The starting design is a 120-residue nanobody (VHH), modelled against an EthD domain-containing protein with its CDR3 loop lodged between the target's helices and strands.

Target sequence: MIKIVSLMSRRPGLTMDEFIAYYEEKHVPLVSRLLPFYSDYRRNFAVEGTEHRTGHMAPGRATERLFDVMTELTYESEEMYRKTVDALAGKEIGRIIAEDEARFLDRSSIRTYIVNERR

Starting binder sequence: EVQLVESGGGLVQPGGSLTLSCAASGFSFEFINMAWYRQAPGKKRELVAGVFYDGSTEYMDSVKGRFTISRDNAKNSVYLQMNSLRAEDTAVYYCAAEFSSALIVRIRYWGQGTLVTVSS

Computed backbone of the complex, before any changes:
Amino acid sequence: MIKIVSLMSRRPGLTMDEFIAYYEEKHVPLVSRLLPFYSDYRRNFAVEGTEHRTGHMAPGRATERLFDVMTELTYESEEMYRKTVDALAGKEIGRIIAEDEARFLDRSSIRTYIVNERR
Amino acid sequence: EVQLVESGGGLVQPGGSLTLSCAASGFSFEFINMAWYRQAPGKKRELVAGVFYDGSTEYMDSVKGRFTISRDNAKNSVYLQMNSLRAEDTAVYYCAAEFSSALIVRIRYWGQGTLVTVSS
């Protein structure tokens, strides 16, 4: 099982409502059609006004959100993850996904990690 | 299959110039960040210059003003113009393609490398 977490900001000029709508109504169906290798796909949108710093001495800068969404993807096996990697490295699917990401994400903001989930 | 083929390396005197080329195939070049790395004997591979898919560039400090990275999306190629070469620029130079997405962790693919030797 491979789990990844992506922290991302929306494309400049979009409202949060527009961002959520595109991600859920356009991007998610596209990913599900072209890259159906995940076993779980979760989008966690930051709620406006809830960011803060927990530092002892400094109040948080409420306007300095580090991300607009934290997305989780789970792949049941390395094989399923590699199928996703190989498709994205290909000409057709890689282009389609990159173009679609650019419609609603700030692609330079994407930070992606393999994570060890604990419960 | 991602393939990166470097060319243009060789022997050059200090103060000379070389142009490195990297031909890319097997992927959608225009949406991928491209870079040149180098590795001198006994040293770690280090980023020399990068060109993002939007055309913006970055350079390591020691090559700023001497090296210029560029890309040609129509030819699926990236170039490194190296001027005012110094002995410390001697290394194997590698083309790299950096795949980044919300769906996978970042992956770099490497070419085979081209040797640049700066010697009197």

Residues are numbered sequentially along each chain, without an antibody scheme. In CDR3, binder Ala102, Leu103, Ile104 and Val105 meet a largely hydrophobic surface that includes target Met8, Val31, Leu73, Tyr81, Leu88 and Ile114. CDR1 lies along the helical stretch from target Lys91 to Glu99, and Tyr53 of CDR2 rests against target Arg107. All structures and binding changes here are computed, and none has been checked by experiment. Each candidate is built on the best design so far, called the parent.

The first candidate is S28A/F99L. Binder Ser28, in CDR1, lies against target Lys91 and Arg95, and Phe99, in CDR3, against target Leu88 and Ala89. The variant is predicted to bind more avidly than the starting design and becomes the parent. Both new residues keep the same partners, while binder Ser101 loses a backbone hydrogen bond to target Thr112. The smaller side chains may fit the helices more comfortably, but this pair cannot show which substitution matters.

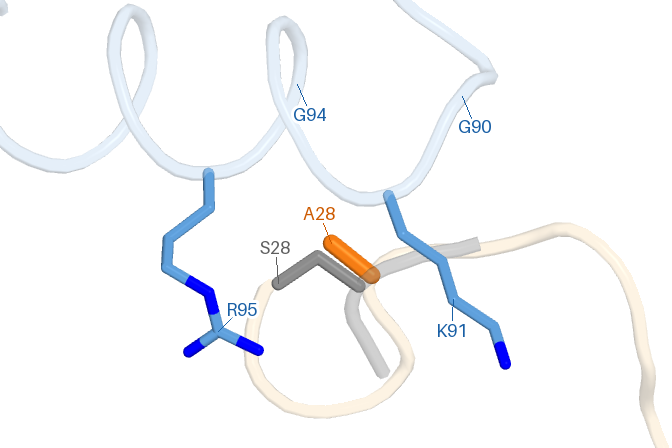
S28A beside target Lys91 and Arg95, with the old side chain gray, the new one orange and target residues blue. In every panel, a dashed line is a polar contact in that particular model; the text goes by what most predictions agree on, which may be fewer bonds.

I107V shortens a CDR3 side chain that only grazes target Tyr81 and Val85 in the parent. The computed verdict is an improved binder, and the substitution is carried forward. Val107 settles against target Val85, which suggests that losing one carbon lets this branched, nonpolar residue sit more snugly on the helix.

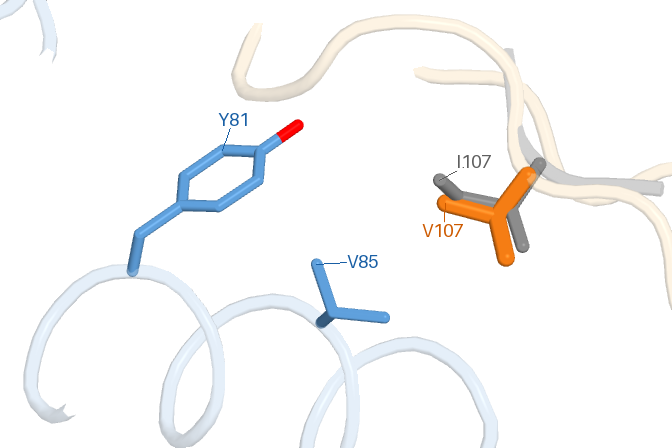
I107V beside target Tyr81 and Val85.

Y53E replaces the CDR2 ring that rests on target Arg107 with a carboxylate. The predicted consequence is that binding improves, and this candidate becomes the parent. Glu53 forms a salt bridge with Arg107, and binder Phe31 gains a backbone hydrogen bond to the same residue. The arginine is probably better served by an opposite charge than by an aromatic neighbour.

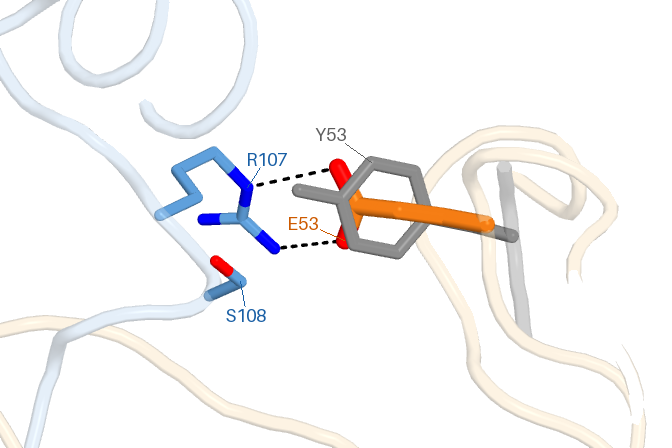
Y53E beside target Arg107 and Ser108.

F27Q changes a CDR1 phenylalanine that makes only glancing contact with target Ala89 and Lys91. With F27Q, modelled binding comes out weaker than for the parent, which stays. Gln27 touches the same residues just as lightly, so the contacts do not explain the loss. The phenylalanine may support the shape of CDR1 from within the nanobody.

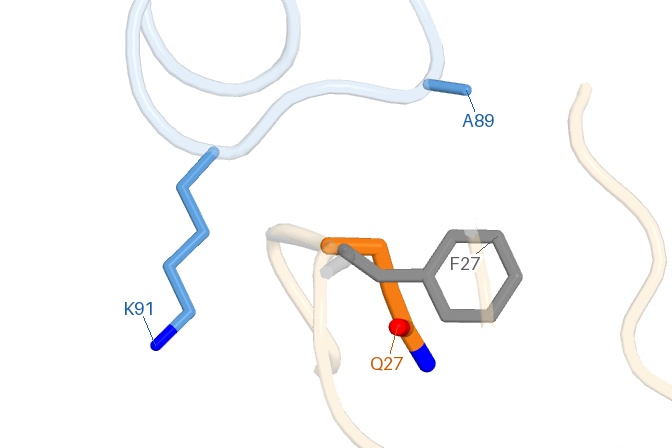
F27Q beside target Ala89 and Lys91.

S100M puts methionine at a CDR3 position where serine has a backbone hydrogen bond to target Arg107. The variant is expected to bind about as well as the parent and is not kept. Met100 leans on Arg107 but lacks the hydrogen bond, possibly an even trade.

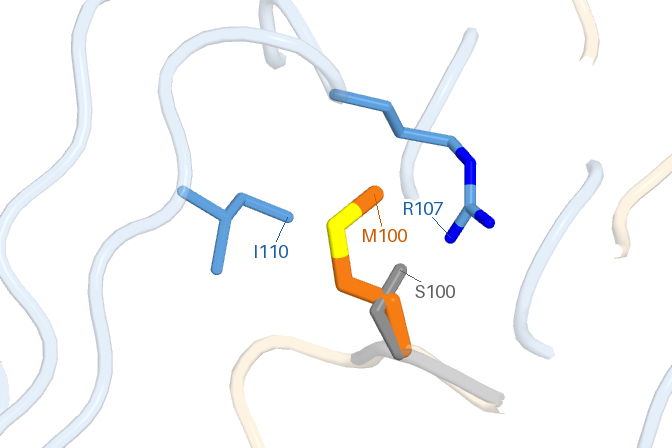
S100M beside target Arg107 and Ile110.

L103Y enlarges the CDR3 leucine that nestles among target Val31, Leu73 and Leu88 and makes a backbone hydrogen bond to Tyr75. The predicted verdict is an impaired binder, so leucine stays. Tyr103 keeps those contacts, reaches target Leu35 and Ile97, and hydrogen-bonds to His27. Its neighbours, however, lose hydrogen bonds: binder Ser100 to target Arg107, and binder Ser101 and Ala102 to target Glu101. Although Ser101 regains its bond to target Thr112, the larger ring seems to shift the loop at a net cost.

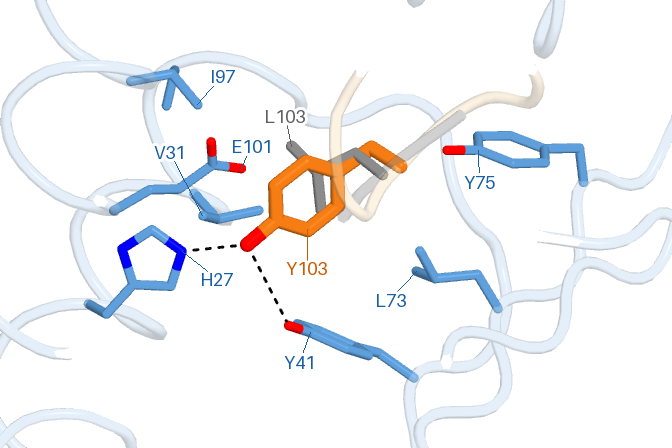
L103Y among target His27, Val31, Leu73, Tyr75, Ile97 and Glu101.

S100R swaps the serine whose backbone bonds to target Arg107 for a long, positive side chain. In the prediction, binding holds, and the parent is unchanged. Arg100 keeps that bond, adds one to the backbone of target Ser108 and lies against Ile110. It also approaches the like charge of target Arg111, and binder Ile104 loses a backbone hydrogen bond to target Thr112. Gains and losses plausibly cancel.

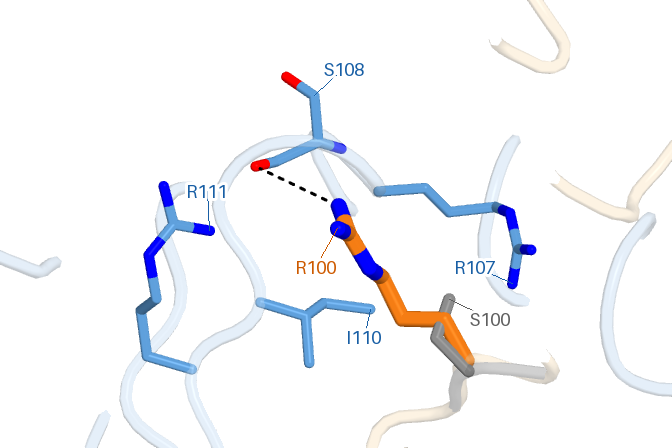
S100R beside target Arg107, Ser108, Ile110 and Arg111.

I104Y alters the CDR3 isoleucine that fits against target Tyr81, Thr84, Val85 and Leu88 and bonds through its backbone to Thr112. With I104Y, computed binding comes out far weaker than for the parent, and the candidate is dropped. Tyr104 loses both Thr84 and Thr112. Binder Leu99 leaves target Leu88, and the backbone bonds from binder Ser100 and Ala102 to target Arg107 and Glu101 disappear. New contacts from binder Val2 to target Ala89 and binder Ser101 to target Thr112 do not compensate. The ring is probably too bulky for the loop to seat as before.

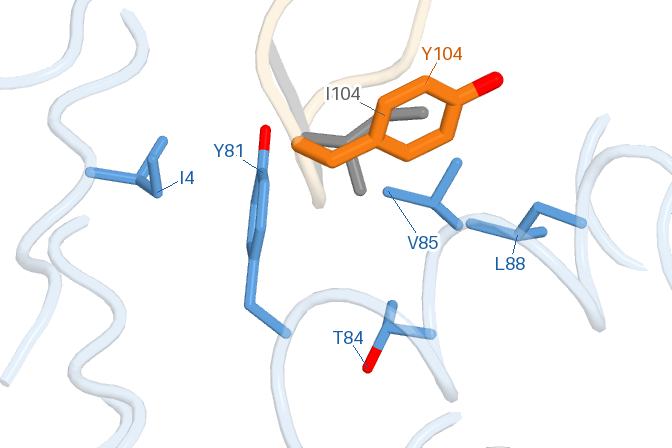
I104Y among target Ile4, Tyr81, Thr84, Val85 and Leu88.

Y109I changes the end of CDR3, where tyrosine just brushes target Val85 and Ala89. The variant is predicted to bind less avidly than the parent and is set aside. Ile109 has no lasting contact with the target, though binder Val2 now meets Ala89. The tyrosine may cover the edge of the interface or brace the base of the loop, since its light contacts alone explain little.

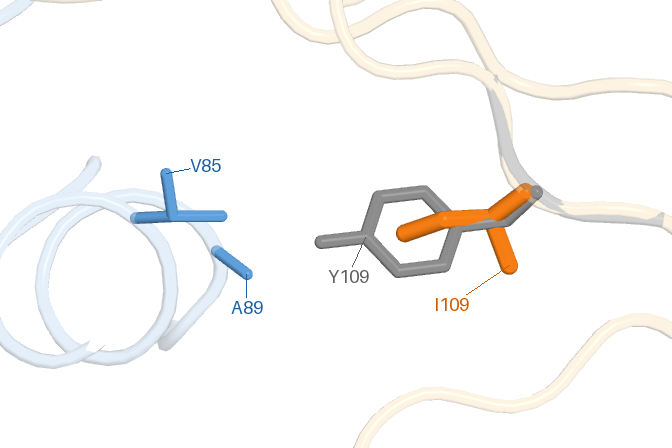
Y109I near target Val85 and Ala89.

S100G removes the side chain of binder Ser100, whose backbone bonds to target Arg107. The modelled verdict is an equivalent binder, and the parent stands. Gly100 only skims Arg107, suggesting that neither the serine side chain nor that hydrogen bond is essential.

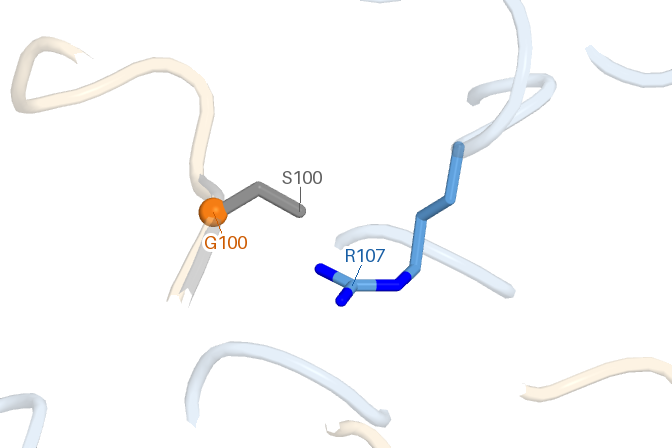
S100G beside target Arg107.

E53Y/S100Q changes two binder residues that engage target Arg107, Glu53 by a salt bridge and Ser100 by a backbone hydrogen bond. The computed consequence is that binding worsens, and neither substitution is kept. Tyr53 rests on Arg107 without pairing its charge, and binder Phe31 loses its backbone bond there. Gln100 keeps its own and adds a hydrogen bond to the backbone of target Ile110, while binder Val2 meets target Ala89. The lost salt bridge is the likelier cause, because Y53E helps on its own and position 100 tolerates other changes.

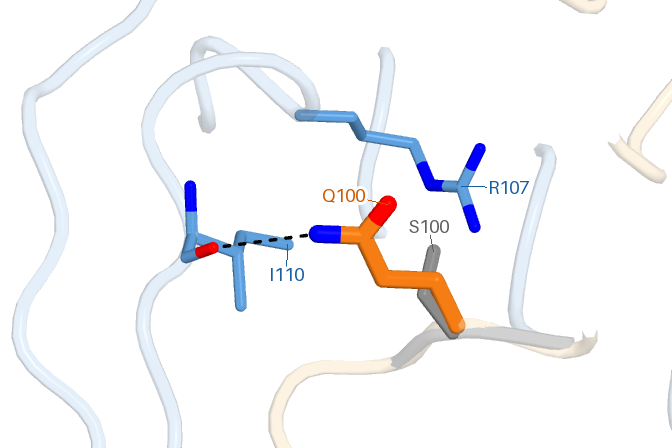
S100Q beside target Arg107 and Ile110.

G26T adds a side chain to a CDR1 glycine that shares a backbone-to-backbone hydrogen bond with target Lys91. With G26T, predicted binding comes out about equal to the parent's, so glycine remains. Thr26 preserves the bond, which needs no particular side chain. Binder Ser25 gains a backbone bond to Lys91 and binder Phe27 closes on target Ala89, without evident benefit.

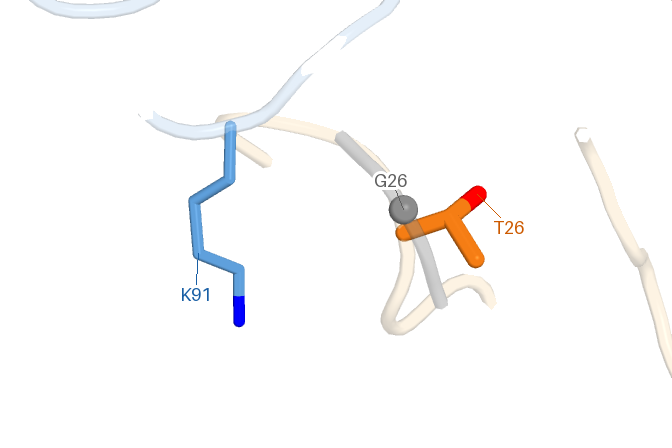
G26T beside target Lys91.

L99F restores the original CDR3 residue where leucine now touches target Leu88 and Ala89. The variant is expected to bind less avidly than the parent, so Leu99 stays. Phe99 keeps Ala89 but loses Leu88, while binder Tyr109 gains contact with Ala89. Leucine appears to fit this helical surface better than the flat ring does. The reversal supports a role for F99L in the first candidate and leaves that of S28A unknown.

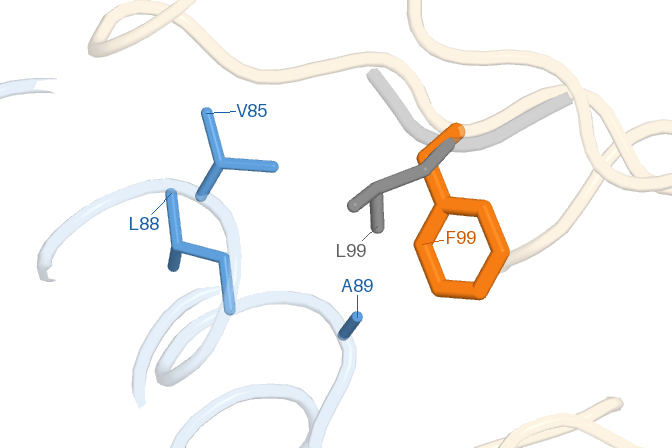
L99F beside target Val85, Leu88 and Ala89.

E98D shortens an acidic CDR3 residue that has no stable contact with the target. The predicted verdict is an equivalent binder, and the substitution is not adopted. Asp98 also stays clear of the target, so a change that preserves the charge probably has little to disturb.

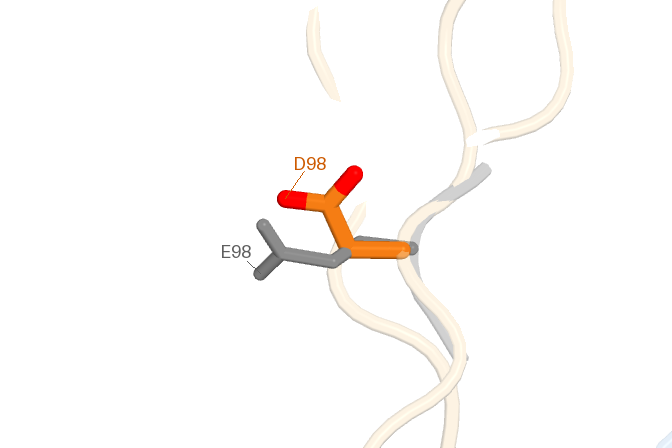
E98D, with no target residue close enough to be drawn.

E30D/R106Q changes Glu30 of CDR1, which grazes target Arg95, and Arg106 of CDR3, which grazes target Thr112. In the model, binding holds, and the parent is retained. Asp30 forms a salt bridge with Arg95, while Gln106 remains in marginal contact with Thr112. The bridge may be worth little if water competes for it, or R106Q may offset it; the two substitutions are not tested separately.

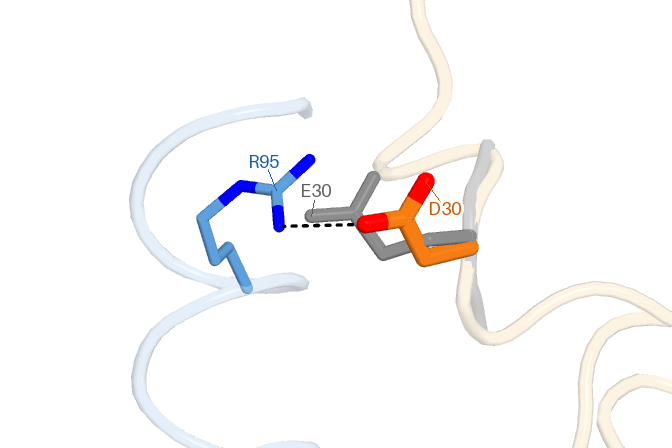
E30D beside target Arg95.

S101F replaces a CDR3 serine that hydrogen-bonds to target Glu101. With S101F, computed binding comes out about equal to the parent's, and serine stays. Phe101 gives up the bond and lies against target Leu88, Gly94, Ile97 and Ala98. Binder Leu99 and Leu103 both lose Leu88, while Leu103 picks up target Leu35 and Thr84 and binder Val2 reaches target Ala89. The ring seems to redistribute the packing without improving it.

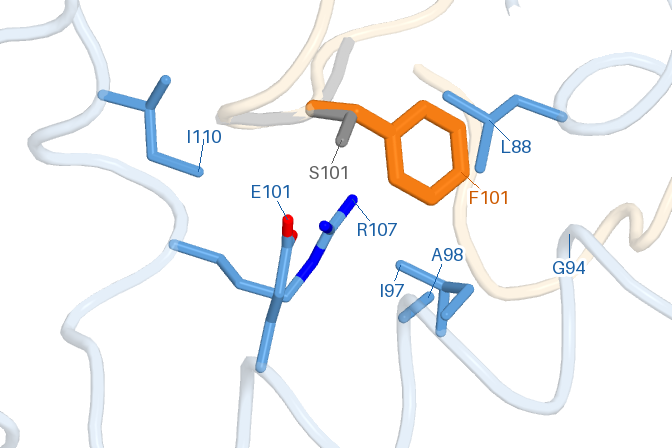
S101F among target Leu88, Gly94, Ile97, Ala98 and Glu101.

F31D puts a short acid in place of the CDR1 ring that spans target Arg95, Ala98 and Glu99, at a position with a backbone bond to Arg107. The variant is predicted to bind far less avidly than the parent and is dropped. Asp31 keeps the backbone bond and Ala98, but loses the other packing and sits near the negative charge of Glu99. Lost surface and charge repulsion probably act together.

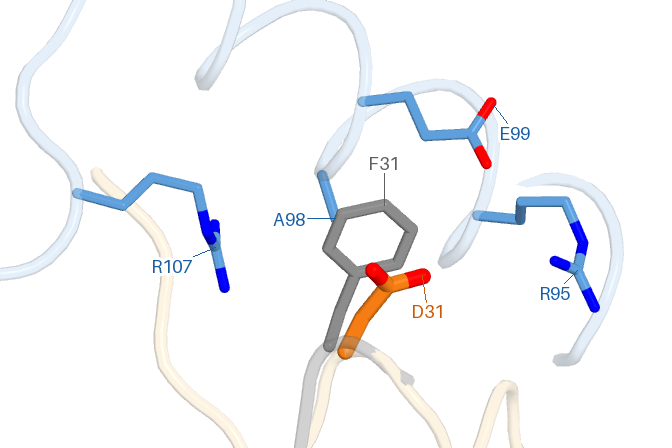
F31D beside target Arg95, Ala98, Glu99 and Arg107.

The best design overall is S28A/Y53E/F99L/I107V. It is predicted to bind far better than the starting design, and its interface is modelled with confidence.

Final binder sequence: EVQLVESGGGLVQPGGSLTLSCAASGFAFEFINMAWYRQAPGKKRELVAGVFEDGSTEYMDSVKGRFTISRDNAKNSVYLQMNSLRAEDTAVYYCAAELSSALIVRVRYWGQGTLVTVSS

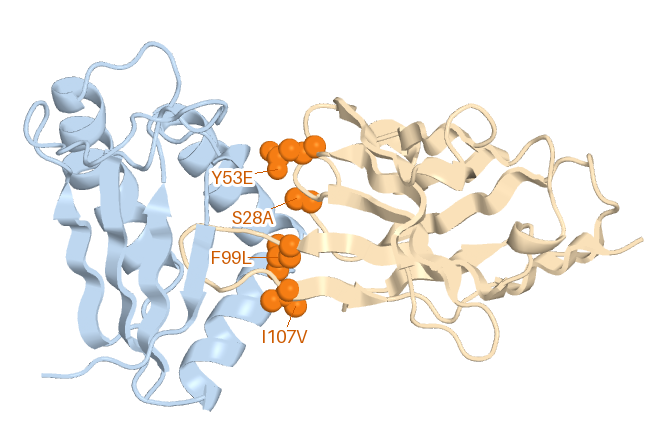
The whole final complex, with the target pale blue, the binder pale orange and the side chains that differ from the start as orange spheres.

For this target, the predictions favor a CDR3 of compact aliphatic side chains held by backbone hydrogen bonds. Binder Ala102 to Val105 form the core, bonding to target Ser6, Glu101, Tyr75, Thr112 and Tyr81, with Leu103 and Ile104 filling the hydrophobic site. Against the helix bearing target Val85, Leu88 and Ala89, leucine is preferred to phenylalanine at binder position 99, and valine to isoleucine at 107. Outside CDR3, they favor an acid at 53 to pair with target Arg107 and a broad nonpolar side chain at 31 to cover target Arg95, Ala98 and Glu99.

The predictions argue against tyrosine at binder position 103 and especially 104, against aspartate at 31 beside target Glu99, and for keeping binder Phe27 and Tyr109 despite their light contacts. Binder position 100 accepts very different residues, and the changes tried at 26, 98, 101 and jointly at 30 and 106 bring no predicted gain. Added contacts alone are a poor guide, particularly when they cost the loop its existing packing and hydrogen bonds.